Design review of a minibinder against a Frankiaceae phosphopantetheine-binding protein

The target was a phosphopantetheine-binding protein from Frankiaceae, and the sequence used may represent a single domain of it.

Target sequence: MTADDDQTSAVLTEINSLINEIVQKYGSPPVDVTMDTLFHSELELESIDLVTLGVMLAARYGDQVSMAEFLSDKDLADVIGLRVGQVVDYVVSRLDVATAVD

Its site was mostly helical, with a hydrophobic patch bordered by polar and acidic side chains. The binder was a helical miniprotein of 93 residues.

Starting binder sequence: SLREEGERIIEKLQEVINEDIPGEFRDLLKRIKKLVKEIIYANLSKEEIRERVRRIREALHRIVVENADLAFEHGEFLQEINMWLRKVKRALN

Co-folded model of the target and the binder:
């Protein structure tokens, strides 16, 4: 397992925890997500929930993780089909930048 | 109550609509405001309310995709609308 795989797994675990904070507010039982889990069709999350997740991610990882930037090149179909792994990979890419500065 | 919460949402929508914001964002907020008012005041059937909820969710979706920076700037408020919509849906069951 490479250093990138370890970081990916750690970020996925954290995102799973954050997703469970959102899902629990809606009265749903906690979920176990994978890199392939769909936000909309499988977690029943709306696009505005990605904004909430983005706020949580910025608080956890810093402002270099910006869901506004992540979404800037995506259309409606892209967002409806968004997988958890796409967000994980985005966060990992921004953590490499943040680690170099810190 | 749902009515009182919806009335506060309408007031906050008007406040944001009155700010110096892009017209496309303003138009989506005006659409949401109209639909919230219909849910609260127009004596709609359950199915008509479900349709209004779907239209508000679509407008919120377009805000997130087409106006992402503004969606984040107003994120707490937009989530308040989303939570209200979920309460409205529960009340229909």
């Amino acid at each position: 397992m490479t250093a990138d795989d370890d970081q990916t797994s750690a970020v996925l675990t954290e995102i799973n925890s954050l997703i469970n904070e959102i899902v629990q507010k809606y009265g749903s039982p906690p979920v176990d997500v994978t890199m392939d889990t769909l936000f909309h069709s499988e977690l029943e999350l709306e696009s505005i929930d990605l904004v909430t997740l983005g706020v949580m991610l910025a608080a956890r990882y810093g402002d270099q993780v910006s869901m506004a930037e992540f979404l800037s090149d995506k259309d409606l179909a892209d967002v409806i089909g968004l997988r958890v792994g796409q967000v994980v990979d985005y966060v990992v890419s921004r953590l490499d930048v943040a680690t170099a500065v810190d | 109550s749902l009515r009182e919460e919806g009335e506060r949402i309408i007031e906050k929508l008007q406040e944001v609509i009155n700010e110096d914001i892009p017209g496309e964002f303003r138009d989506l907020l005006k659409r949401i405001k109209k639909l919230v008012k219909e849910i609260i005041y127009a004596n709609l059937s359950k199915e008509e309310i479900r349709e209004r909820v779907r239209r508000i969710r679509e407008a919120l979706h377009r805000i997130v995709v087409e106006n992402a920076d503004l969606a984040f700037e107003h994120g707490e408020f937009l989530q308040e609308i989303n939570m209200w919509l979920r309460k409205v849906k529960r009340a229909l069951n």

On the target, Ile48, Val51, Gly54, Val55, Met67 and Ala68 formed the nonpolar surface. Tyr26, Glu44, Glu46 and Asp49 made up a polar flank, while Ser47, Asp75, Leu76 and Val79 lined another part of the site. The binder faced these regions with its third and fourth helices.

All structures and binding effects described here were computed, and however reasonable they seem, none was measured. Each variant was made from the current lead, meaning the best design up to that point, and compared with it.

1. The substitution p.Leu78Tyr, in the binder's fourth helix, was predicted to impair binding, and the starting design remained the current lead. Tyrosine lay against target Ile48 as leucine had, but the surrounding contacts shifted. Binder Asn82 lost its hydrogen bond to target Tyr26 and its contact with Ile48, and binder Val64 parted from target Val51, although binder Glu58 reached target Leu76. The larger ring probably fitted only by displacing its neighbours.

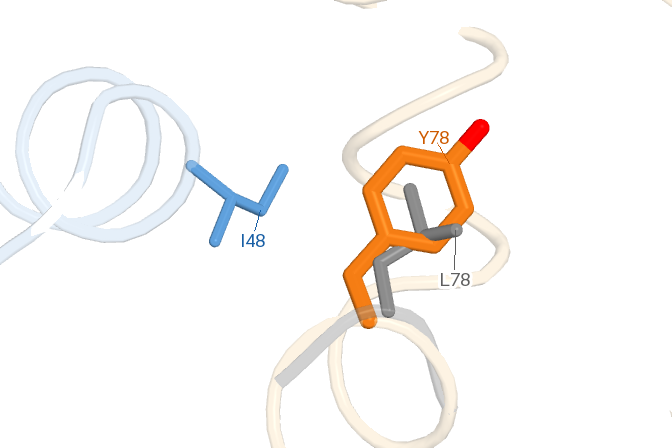
Close-up of p.Leu78Tyr, with the old binder laid onto the new pose, the old side chain in gray, the new one in orange and target Ile48 in blue. In every panel, a dashed line is a polar contact in that particular model; the discussion ignores those that don't recur across predictions.

2. With p.Val64Phe, in the third helix, the design was far less likely to bind, by the model, and the variant was dropped. Valine had nestled against target Ser47, Ile48 and Val51. No reliable arrangement of the complex emerged with phenylalanine, so its contacts could not be assessed. A reasonable inference was that this central position had too little room for an aromatic ring.

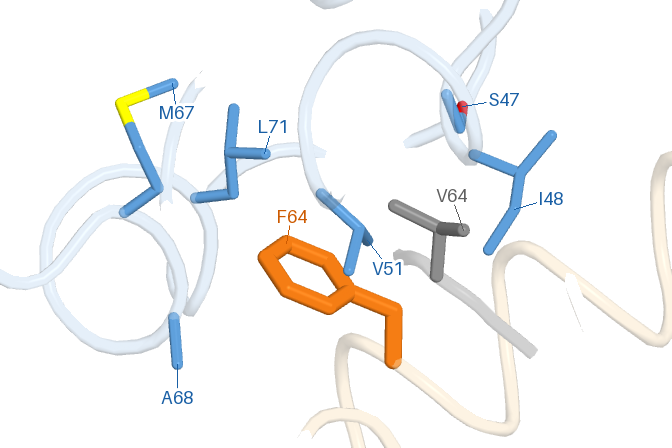
The p.Val64Phe substitution with target Ser47, Ile48, Val51, Met67, Ala68 and Leu71.

3. The fourth-helix substitution p.Gly75Ala was predicted to improve binding, and this variant became the current lead. Glycine had only grazed target Val51, and alanine brushed both Val51 and Val55. The added methyl group may have covered a little more nonpolar surface. Since alanine favors a helical backbone much more than glycine does, it may also have steadied the helix that supplied much of the interface.

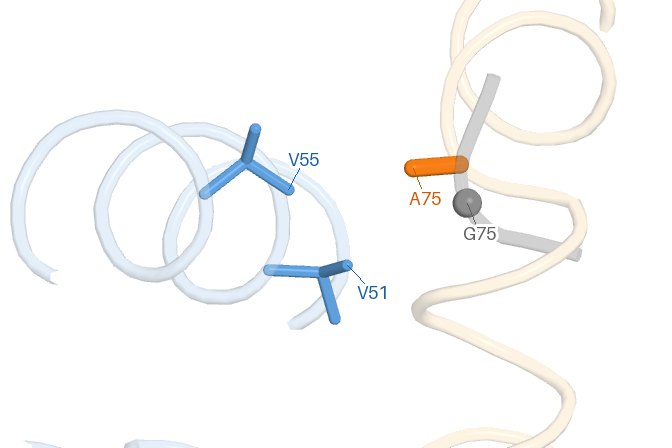
The p.Gly75Ala substitution with target Val51 and Val55.

4. Predicted binding was essentially unchanged by p.Val53Ile, in the third helix, and the substitution was not kept. Neither valine nor isoleucine made a lasting contact with the target, so the extra carbon presumably had nothing to add to the interface.

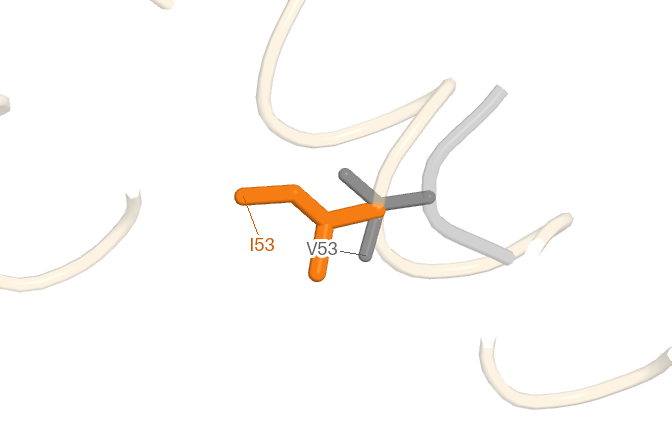
The p.Val53Ile substitution, with no target residue near enough to be drawn.

5. The variant carrying p.Asn82Leu, in the fourth helix, was predicted to bind more weakly than the current lead and was set aside. Asparagine had formed hydrogen bonds to target Tyr26 and Asp49 while resting against Ile48, whereas leucine touched only Glu46. Elsewhere, binder Leu60 met target Ile48 and binder Gln79 gained a hydrogen bond to target Thr52. These gains apparently did not make up for replacing a hydrogen-bonding amide with a hydrocarbon beside acidic residues.

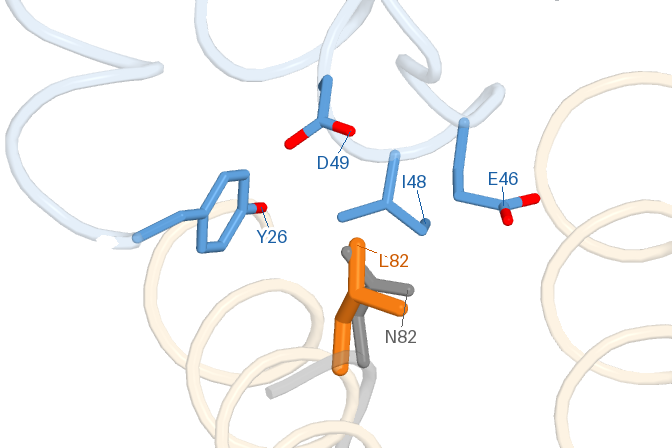
The p.Asn82Leu substitution with target Tyr26, Glu46, Ile48 and Asp49.

6. Introducing p.Phe72Trp into the fourth helix made the design less likely to bind, by the model, so phenylalanine stayed. Its ring had spanned target Val51, Gly54, Val55, Met67 and Ala68, and tryptophan retained only the valines. The salt bridge from binder Arg86 to target Asp49 also disappeared. The shallow hollow expected over a target glycine may have suited a phenyl ring better than the bulkier indole.

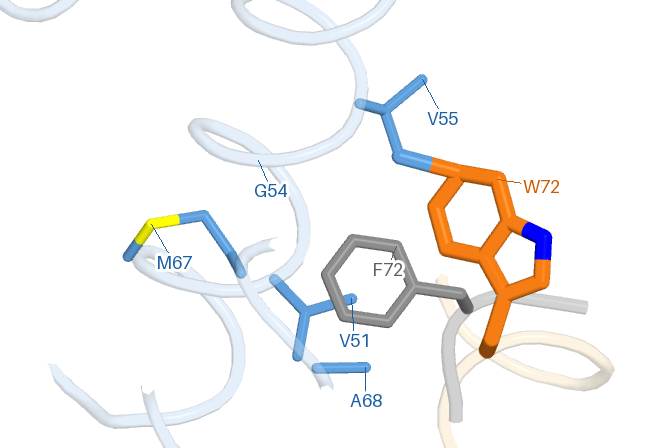
The p.Phe72Trp substitution with target Val51, Gly54, Val55, Met67 and Ala68.

7. The p.Met83Leu variant, altered in the fourth helix, was predicted to bind about as well as the current lead, which stood. Both side chains leaned against target Tyr26. Either the flexible methionine or the branched leucine seemed able to give that ring a nonpolar partner.

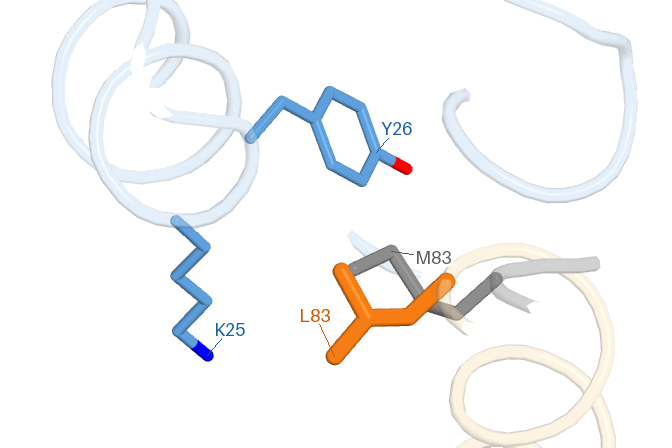
The p.Met83Leu substitution with target Lys25 and Tyr26.

8. Shortening a fourth-helix side chain through p.Leu78Ala made no appreciable difference to predicted binding, and leucine was retained. Alanine still touched target Ile48. Taken with the tyrosine variant, this suggested that the position did not need all of leucine's bulk and coped better with shrinking than with growing.

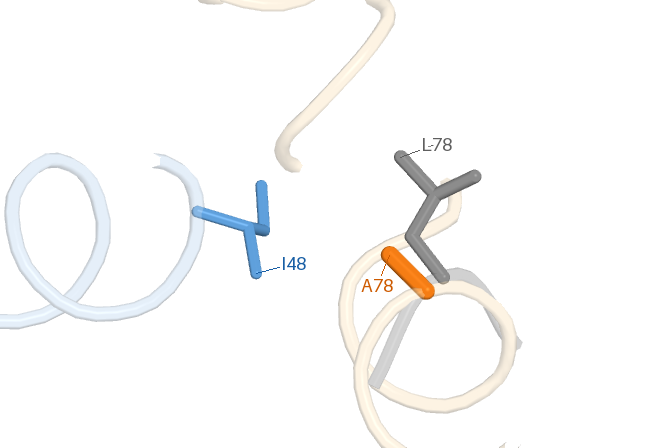
The p.Leu78Ala substitution with target Ile48, the old binder laid onto the new pose.

9. At the same position, p.Leu78Arg was predicted to impair binding severely and was discarded. Arginine reached target Val51 as well as Ile48, and binder Leu60 also met Ile48. However, binder Val64 lost touch with target Ser47 and Ile48, and binder Gln79 lost its hydrogen bond to target Tyr26. A long, charged side chain on this nonpolar patch probably paid a price for shedding water and disturbed the nearby fit.

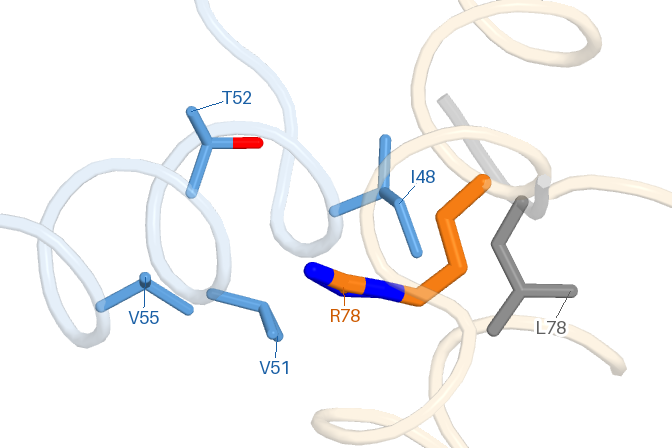
The p.Leu78Arg substitution with target Ile48, Val51, Thr52 and Val55.

10. With p.Asp69Glu, near the start of the fourth helix, the design was about as likely to bind as before, by the model, and the current lead was unchanged. Aspartate had skimmed target Ala68, and glutamate made no persistent contact. The exchange preserved the charge at a peripheral position, which may explain why it mattered so little.

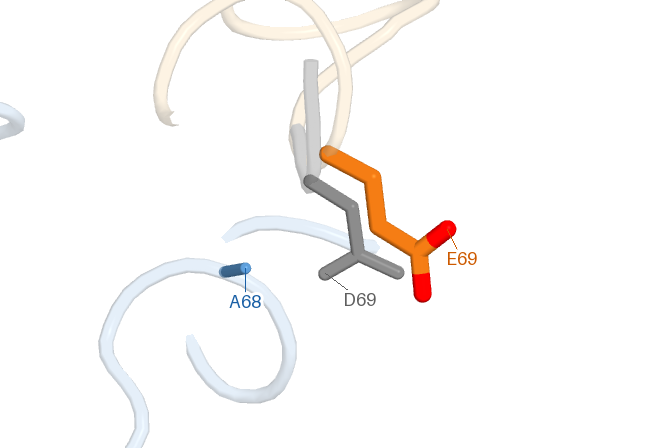
The p.Asp69Glu substitution with target Ala68.

11. Weaker binding was predicted for p.Asn82Lys, in the fourth helix, and it was not carried forward. Lysine lay along target Glu46, Ile48 and Asp49 and formed a salt bridge with Asp49, but asparagine's hydrogen bond to Tyr26 was gone. Binder Arg86 meanwhile lost both its own salt bridge to target Asp49 and its hydrogen bond to the backbone of target Glu44. The new positive charge seemed to compete with the arginine for an acid that was already paired.

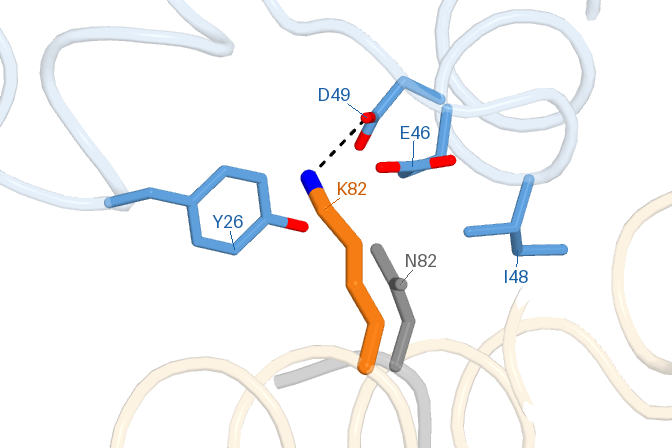
The p.Asn82Lys substitution with target Tyr26, Glu46, Ile48 and Asp49.

12. The fourth-helix substitution p.Ala75Met left predicted binding much the same, so Ala75 stayed in the current lead. Methionine made fuller contact with target Val51 and Val55 and extended to Thr52. Binder Gln79 also gained a contact with target Ile48 and a hydrogen bond to Thr52. The added contacts did not explain the flat result, though it fitted the idea that replacing glycine with a helix-favoring residue was what counted here.

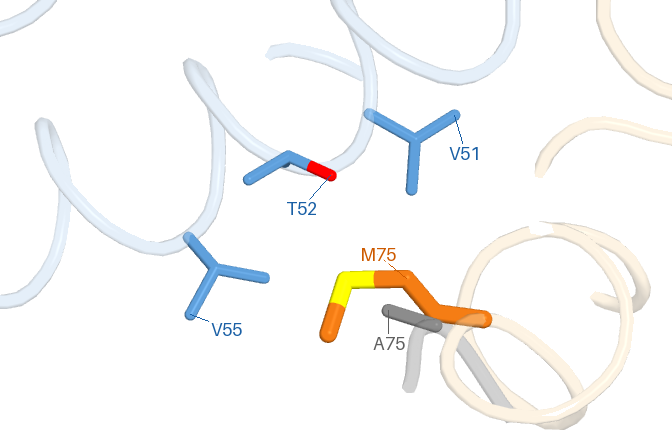
The p.Ala75Met substitution with target Val51, Thr52 and Val55.

13. The p.Gln79Trp variant, also in the fourth helix, was predicted to bind more weakly and was not adopted. Glutamine had made hydrogen bonds to target Tyr26 and Asp49. Tryptophan kept a bond to Tyr26 and rested against Lys25 and Tyr26, but gave up Asp49, while binder Phe72 slipped away from target Met67. A slender polar side chain appeared to suit this flank better than a large, rigid ring.

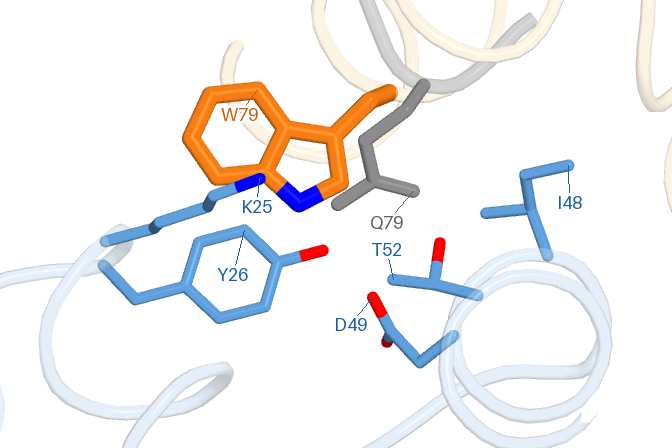
The p.Gln79Trp substitution with target Lys25, Tyr26, Ile48, Asp49 and Thr52.

14. The p.His61Asp variant, altered in the third helix, was predicted to bind far more tightly and became the current lead, with Ala75 retained. Aspartate preserved histidine's hydrogen bond to target Ser47 and its contact with Leu76, but lost the close packing against Ser47 and Val79. Binder Leu60 and Gln79 now met target Ile48 as binder Val64 left it, and Gln79 gained a hydrogen bond to target Thr52. The shorter side chain may have let the helices settle more favorably. It also placed a negative charge near target Glu46, normally a penalty, so the contacts did not fully explain the size of the gain.

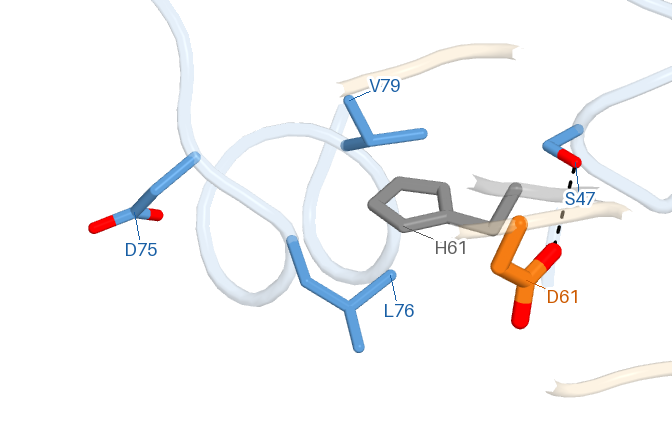
The p.His61Asp substitution with target Ser47, Asp75, Leu76 and Val79.

15. By the model, p.Val65His in the third helix made the design much less likely to bind, and valine was kept. Valine had sat against target Asp75 and Leu76, whereas histidine contacted Leu76 and Val79 and formed a hydrogen bond to Ser47. Binder Leu60 and Gln79 both lost target Ile48, and binder Phe72 lost target Val55. Accommodating the larger, polar ring probably cost more in packing across the interface than the new bond returned.

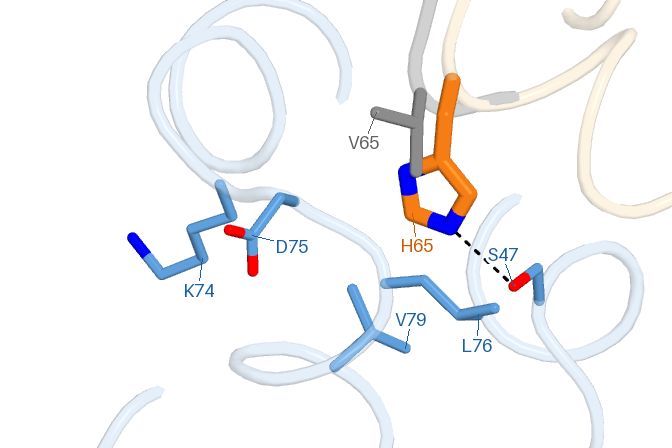
The p.Val65His substitution with target Ser47, Lys74, Asp75, Leu76 and Val79.

16. The substitution p.Arg3Lys, in the first helix, was predicted to be neutral for binding and was not retained. Neither residue engaged the target in any sustained way, and the positive charge was conserved, so the interface was presumably indifferent to the exchange.

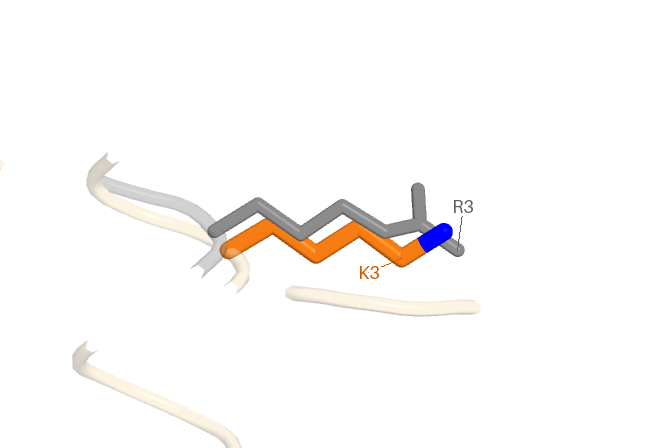
The p.Arg3Lys substitution, with no target residue near enough to be drawn.

The best design overall was p.His61Asp/p.Gly75Ala. It was predicted to bind far more tightly than the starting design, and its interface was modelled with confidence.

Final binder sequence: SLREEGERIIEKLQEVINEDIPGEFRDLLKRIKKLVKEIIYANLSKEEIRERVRRIREALDRIVVENADLAFEHAEFLQEINMWLRKVKRALN

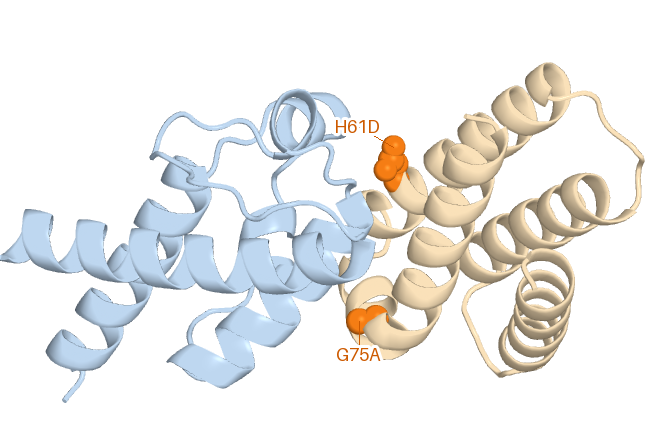
The whole final complex, with the target in pale blue, the binder in pale orange and the side chains changed by p.His61Asp/p.Gly75Ala as orange spheres.

On the target's hydrophobic patch, the predictions favored nonpolar side chains of closely matched size. Binder Phe72 covered the surface around target Gly54, binder Val64 met target Ser47 and Val51, and binder Val65 met target Asp75 and Leu76. Leucine or alanine served at binder position 78, against target Ile48. Position 75 did better with alanine than with glycine, and methionine offered nothing further.

At the polar margins, the predictions favored aspartate over histidine at binder position 61, opposite target Ser47, along with amides at positions 79 and 82. In the final model, binder Gln79 formed hydrogen bonds to target Tyr26 and Thr52, and binder Asn82 to target Tyr26 and Asp49. Methionine or leucine at binder position 83 suited that same tyrosine. Binder Arg86 and Arg57 formed salt bridges with target Asp49 and Glu46, respectively, and binder Arg90 made a hydrogen bond to the backbone of target Tyr26, although these arginines were never varied.

The predictions argued against introducing larger rings at binder positions 64, 65, 72, 78 and 79, placing arginine at 78, or trading Asn82 for leucine or lysine. Several of these substitutions gained a local contact while breaking others, so the modelled preference was for side chains that fitted their own spot and let both helices stay seated on the target.